Side-chain changes in a minibinder against Lysobacter Slp

How does a small helical protein cover exposed aromatic rings while also accommodating the charged groups around them? That is the problem at this site on the starvation lipoprotein Slp from Lysobacter. Shielding a ring from water is generally favorable, but burying a charge without a partner is costly. The structures here are computed, so every effect on binding is a prediction and none is a measurement.

Target sequence: MDVRGLVSVVCALGLASCASGGPSPSHTDAVAPITASWVADPLRGDFDPITPGEAADTDRLGATVRWGGGIDRVVFQDGRSCFTMRAARLTPSGRPDWTRESNNERFVACRAGFYDALRFAPFREVTFVGRIDGHTQLDGERVATIEARVVYLFSDCLDIDAATDPQCAYGPVEPGAPPGDP

Starting binder sequence: NLADLDFERITDEELYQEVEKVLNENPEIKTTSDVLDYLFQLRYEHGLTSRQLRALFDTMMQIMDERRRQ

Predicted structure:
Amino acid sequence: MDVRGLVSVVCALGLASCASGGPSPSHTDAVAPITASWVADPLRGDFDPITPGEAADTDRLGATVRWGGGIDRVVFQDGRSCFTMRAARLTPSGRPDWTRESNNERFVACRAGFYDALRFAPFREVTFVGRIDGHTQLDGERVATIEARVVYLFSDCLDIDAATDPQCAYGPVEPGAPPGDP
Amino acid sequence: NLADLDFERITDEELYQEVEKVLNENPEIKTTSDVLDYLFQLRYEHGLTSRQLRALFDTMMQIMDERRRQ
Repeated sequence: MDVRGLVSVVCALGLASCASGGPSPSHTDAVAPITASWVADPLRGDFDPITPGEAADTDRLGATVRWGGGIDRVVFQDGRSCFTMRAARLTPSGRPDWTRESNNERFVACRAGFYDALRFAPFREVTFVGRIDGHTQLDGERVATIEARVVYLFSDCLDIDAATDPQCAYGPVEPGAPPGDP
Repeated sequence: NLADLDFERITDEELYQEVEKVLNENPEIKTTSDVLDYLFQLRYEHGLTSRQLRALFDTMMQIMDERRRQ
């Protein structure tokens, strides 16, 4: 039956940040002994350990992965945004860790909707959760592609009080409406 | 070495000159993909910030665009 959001209709409680539409939720309303933050952690989960390089050489379609790194570019085409990525090993929390040895592996992550290449600029750190859905060629190199359901942007700075600075913005980012007509 | 630059003090002209020197020393850097390969390798080896890497990237692309127009 009717899971269609009928039950999720009411998040009326203590998120009294209903004012000017800032996405700044108050967590003070959450259950104090166990914070709700782990429930809202989009990068937590049970992921297939396959790396982007391994996936480039095999057909592991449908595997759910958590891959991240730095952006080469983002291209919006045919209603989808595709991120060309340079992979990094990830911390347990899912942040790219450039201090660990890496083979400079690449992957592509796509999601329906619009992600602005000015915000998702080269070298910005992003981690995706999604499923492997194929392969593509980047400059003659075969790489795995994923269909992302989470796009998590990391801050370019340590000062979280500058959340309005695009370089300091962080967190999961939903896709925007496509720009106008072609 | 571009990783040794003092990004807090370097002027735009000095940055241009240092990047131009690297491009002259590495003539195989000819495409955007080559630039990304070079800069990501520098990131793995030296831990530059995303802002620093974008400054280098923008400067390299500027110089390469100028060379193509000649």

The 70-residue binder meets the target with its second and third helices. They face the target's W98 and F123, with its D72, R86, E125 and D156 nearby. Each mutant is made from, and compared with, the best design so far, which I call the template.

It is through L36K+Y44S that the binder is first modified, and its predicted affinity holds about steady. On helix 2, L36 rests against target D72 and F123, whereas lysine forms a salt bridge with D72 and a hydrogen bond to its backbone. Serine gives up Y44's hydrogen bond to the target's A87 backbone and only grazes W98 and S102. A gain may be offsetting a loss, or both changes may matter little. The starting design remains the template.

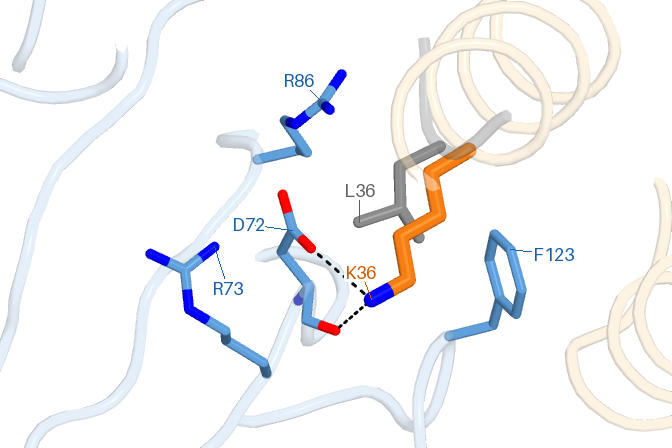
L36K beside target D72, R86 and F123, with the old side chain gray, the new one orange and target residues blue. Dashes in these pictures mark polar contacts in a single prediction; a bond that most other predictions lack is treated as absent in the text.

If we introduce S50P, what we see is tighter predicted binding. The serine, on helix 3, hydrogen bonds to target D156 and the F123 backbone. Proline loses those bonds but stays against F123. Its rigid, nonpolar ring may steady this part of the helix or better suit an aromatic neighbor, though the contacts alone do not explain the gain. S50P enters the template.

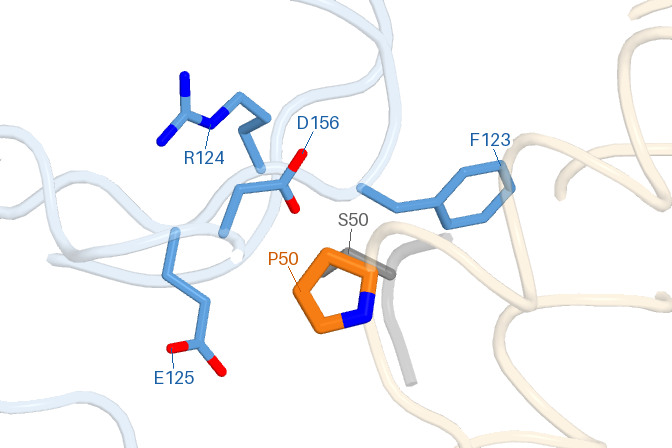
S50P with target F123, R124, E125 and D156.

The Y44H+L53F form of the binder is predicted to grip the target far less tightly. Histidine keeps none of Y44's steady contacts with target A87, W98 and S102. On helix 3, L53 lies against target F123, while the bulkier phenylalanine merely brushes W98. The binder also sits differently on the target, and either change could be responsible.

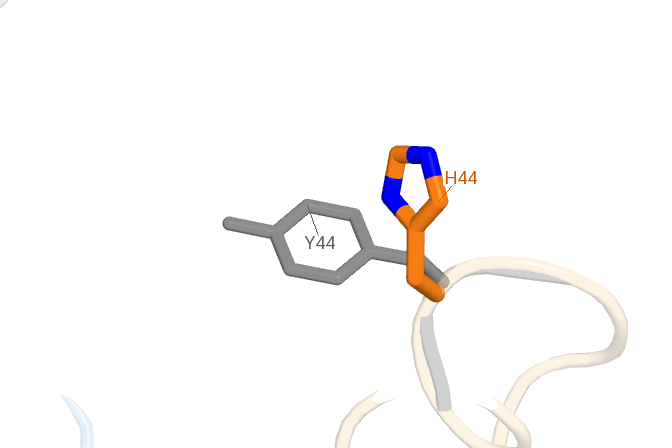
Y44H, with the old binder laid onto the new pose and no target residue near enough to draw.

With L36G+R43A, the binder's computed affinity falls steeply. In the template, L36 touches target D72 and F123, while R43, also on helix 2, lies against target W98, hydrogen bonds to the F123 backbone and pairs with E125. Glycine and alanine are probably too small to do those jobs, but the mutant has no reliable bound structure in which to check.

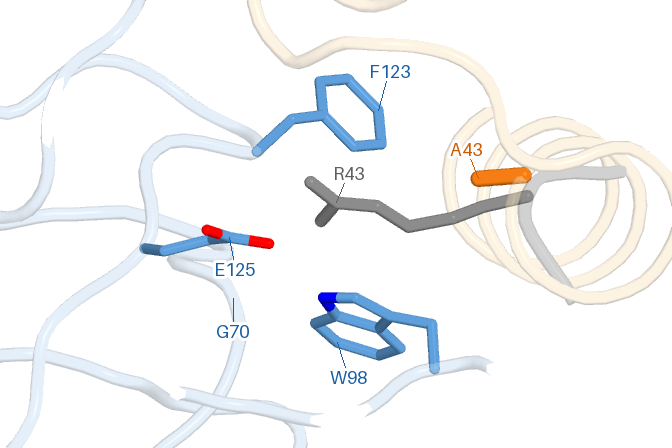
R43A laid onto the template's pose, with target G70, W98, F123 and E125.

If we introduce D37E, we can expect looser binding. D37 on helix 2 forms a salt bridge with target R86, whereas glutamate makes only glancing contact with it. The charge is the same, so the likely cause is geometry: an extra methylene can carry a carboxylate out of position.

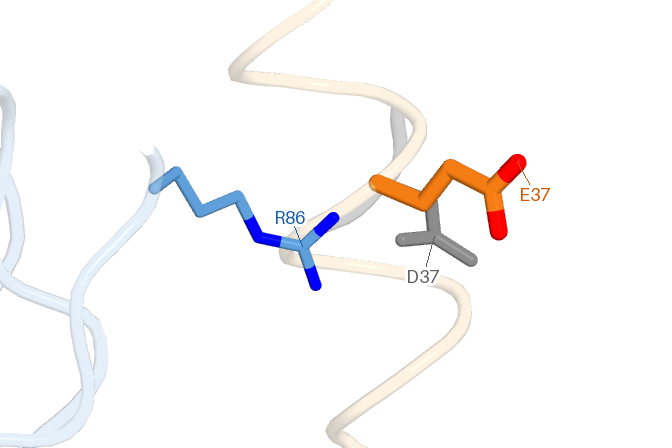
D37E beside target R86.

The L36Q+R54M form has a much weaker modelled grip, and it cannot be placed on the target with confidence. R54 on helix 3 normally lies along target A121 and P122, hydrogen bonds to the P122 backbone and forms a salt bridge with D156. Methionine cannot reproduce those polar interactions, and glutamine puts an amide where leucine meets target D72 and F123. Their separate costs are unknown.

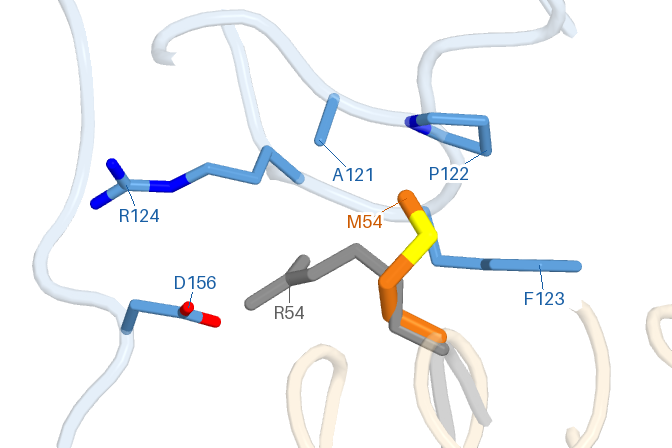
R54M laid onto the template's pose, with target A121, P122, R124 and D156.

When the binder is modified through D37T+R51V, its predicted affinity drops sharply. Threonine trades the salt bridge with target R86 for a hydrogen bond. On helix 3, valine touches target D156 and L158 but lacks R51's salt bridge to D156 and hydrogen bond to Q167. Binder R43 also loses its bond to the target's F123 backbone. Lost charge pairing on both helices is a plausible explanation.

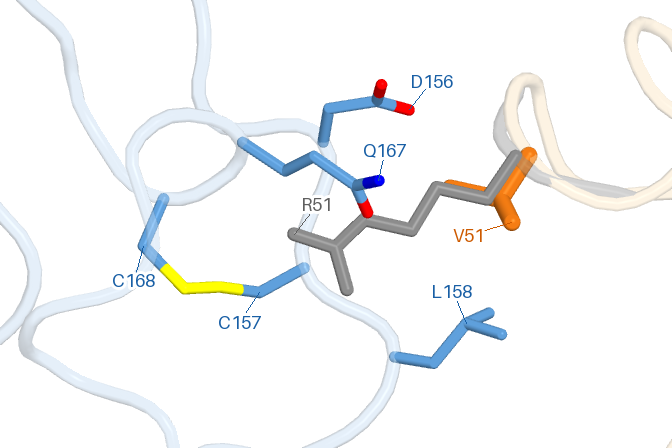
R51V with target D156, L158 and Q167.

Introduce F40H+R51S, and the prediction is far looser binding. F40 on helix 2 nestles among target G70, R86, W98 and F123, but the smaller, more polar histidine retains only R86. Serine hydrogen bonds with target D156 through backbone groups, replacing the arginine's salt bridge. Elsewhere, binder P50 gains contact with target E125 as binder R43 loses its salt bridge there. Both reduced aromatic packing and lost ion pairs may contribute.

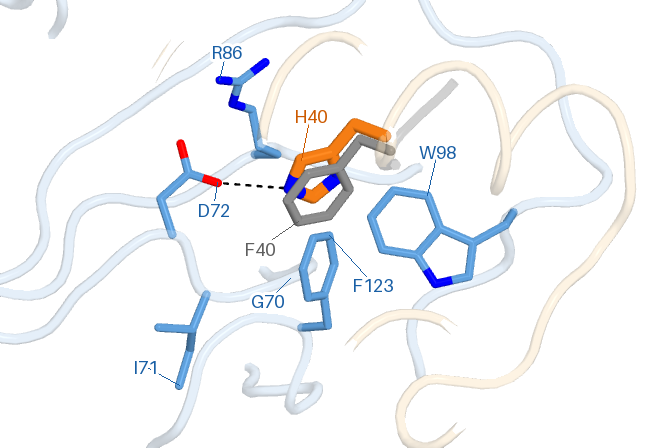
F40H among target G70, R86, W98 and F123.

The F40Y+R43K form is predicted to grip the target more tightly. Tyrosine keeps the phenylalanine's packing and adds a hydrogen bond to the backbone of target I71. Lysine still lies against target W98 and pairs with E125, although arginine's bond to the F123 backbone is gone. It is tempting to credit the new hydroxyl, but neither change is tested alone. Both join S50P in the template.

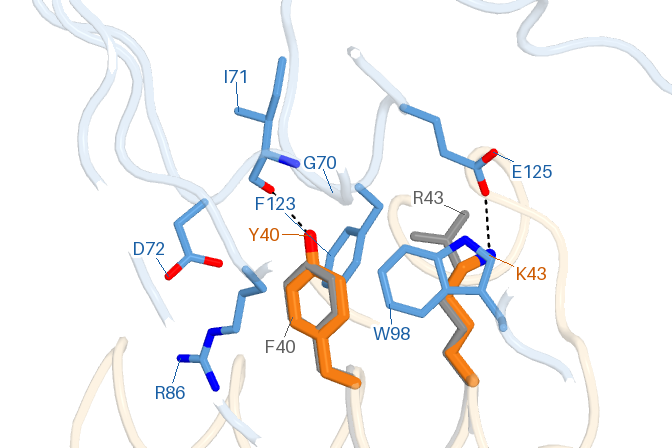
F40Y+R43K with target I71, W98, F123 and E125.

It is through L36H+Y44R that the template is next modified, and its computed affinity falls a long way. Histidine keeps leucine's contacts with target D72 and F123 and adds hydrogen bonds to D72. Arginine stays against target W98, as the tyrosine does, and hydrogen bonds to S102 and the A87 backbone. These contacts do not explain the loss. In general, a new hydrogen bond need not repay the cost of taking polar groups out of water.

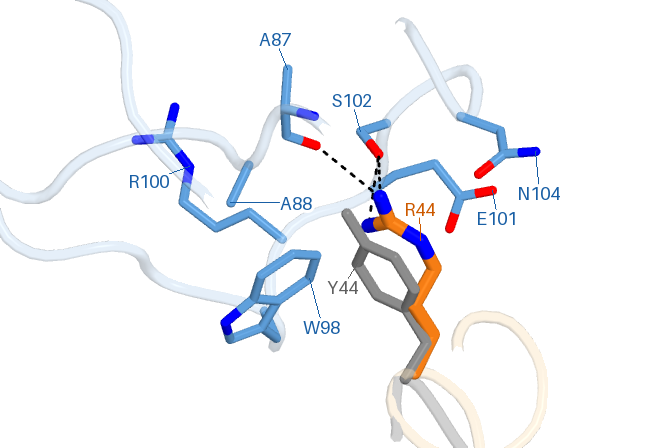
Y44R with target A87, W98 and S102.

If we introduce L36F, what we see is roughly steady predicted binding. Phenylalanine touches target D72 and F123 just as leucine does, and also reaches P122. There seems to be room for a ring here but little reward for it, so the template keeps L36.

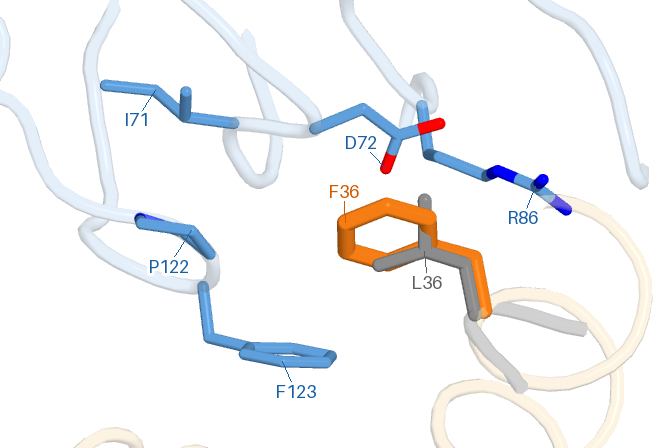
L36F with target D72, P122 and F123.

The R54F form is expected to hold the target far less tightly. Arginine's salt bridge to target D156 and hydrogen bond to the P122 backbone disappear. The binder shifts, and the new ring settles among target G70, R86, W98 and F123, the patch that binder Y40 occupies in the template. This single change suggests that R54 helps set the binder's position, despite the like charge of target R124 nearby.

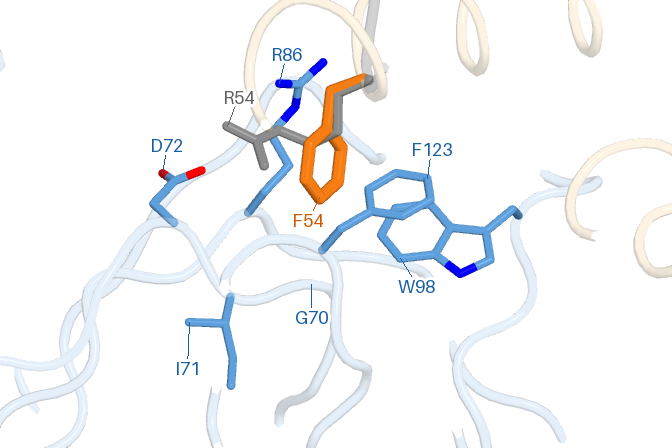
R54F with target G70, R86, W98 and F123, the old binder laid onto the new pose.

With Y40I+R51K, modelled affinity falls heavily, and no dependable bound arrangement emerges. Isoleucine lacks the flat ring that Y40 sets against target W98 and F123, as well as a hydroxyl to offer I71. Lysine preserves the charge of R51, which lies against target D156. The ring's removal looks the more drastic change, but the pair cannot establish that.

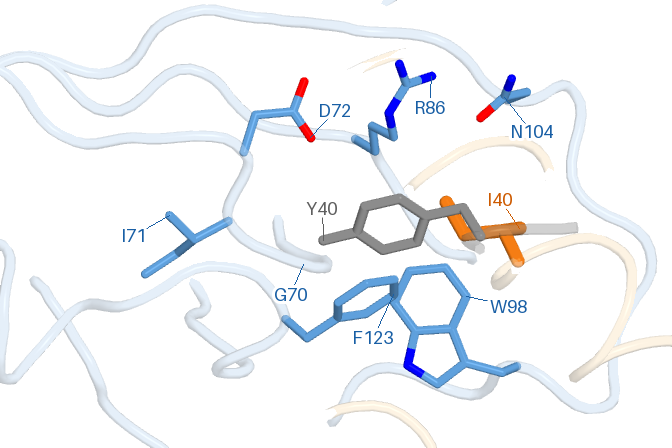
Y40I laid onto the template's pose, with target I71, R86, W98 and F123.

If we introduce L36V+L53Y, predicted binding is much looser, and where the binder sits is uncertain. Both leucines contact target F123 in the template. Valine is shorter and less suited to a helix, while tyrosine may crowd the interface. Crowding would also fit the earlier mutant containing L53F, although that too carries a second change.

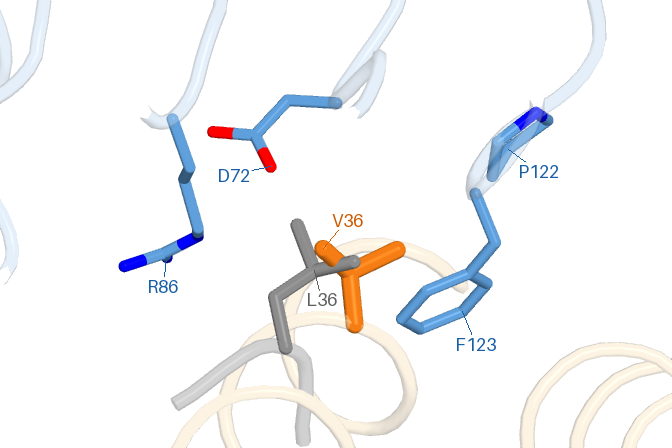
L36V laid onto the template's pose, with target D72, R86, P122 and F123.

The S33K+D58Y form grips the target more tightly in the prediction. On helix 2, S33 only skims target R86 and D139, whereas lysine lies against D139 and R106, despite sharing the latter's charge. On helix 3, D58 has no lasting target contact, while tyrosine rests on target P122. Broader packing at the edges may explain the gain, which comes even though binder Y40 loses its bond to target I71. Both changes are kept.

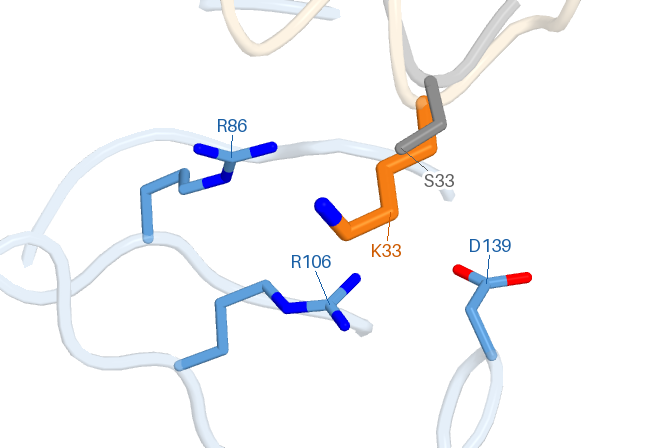
S33K with target R86, R106 and D139.

The best design overall is S33K+F40Y+R43K+S50P+D58Y. It has a confidently modelled interface and is predicted to bind far better than the start.

Its sequence: NLADLDFERITDEELYQEVEKVLNENPEIKTTKDVLDYLYQLKYEHGLTPRQLRALFYTMMQIMDERRRQ

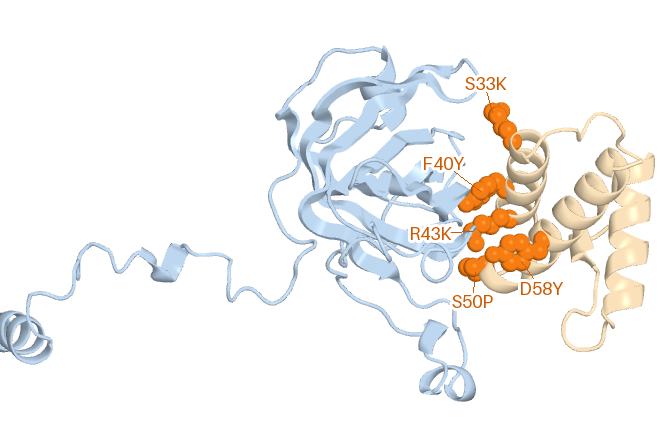
The whole final complex, with the target pale blue, the binder pale orange and side chains that differ from the start as orange spheres.

What the predictions favor against this target is a nonpolar center bordered by well-placed charges. At the center, binder position 40 suits phenylalanine or tyrosine against target W98 and F123. Binder L36, L39, P50, L53 and F57 surround F123, and Y44 covers W98. Proline is preferred to serine at 50. Position 36 has some latitude, accepting phenylalanine, or lysine when paired with Y44S.

Around that center, the favored design pairs binder D37 with target R86, binder K43 with target E125, binder R51 with target D156 and D165, and binder R54 with target D156 and the P122 backbone. Binder K33 and Y58 are favored together at the edges. The clearest changes to avoid are lengthening D37 to glutamate and replacing R54 with phenylalanine. Rings at 53, histidine or isoleucine at 40, histidine or arginine at 44, and replacements for R51 also look unfavorable, though that evidence comes only from paired changes.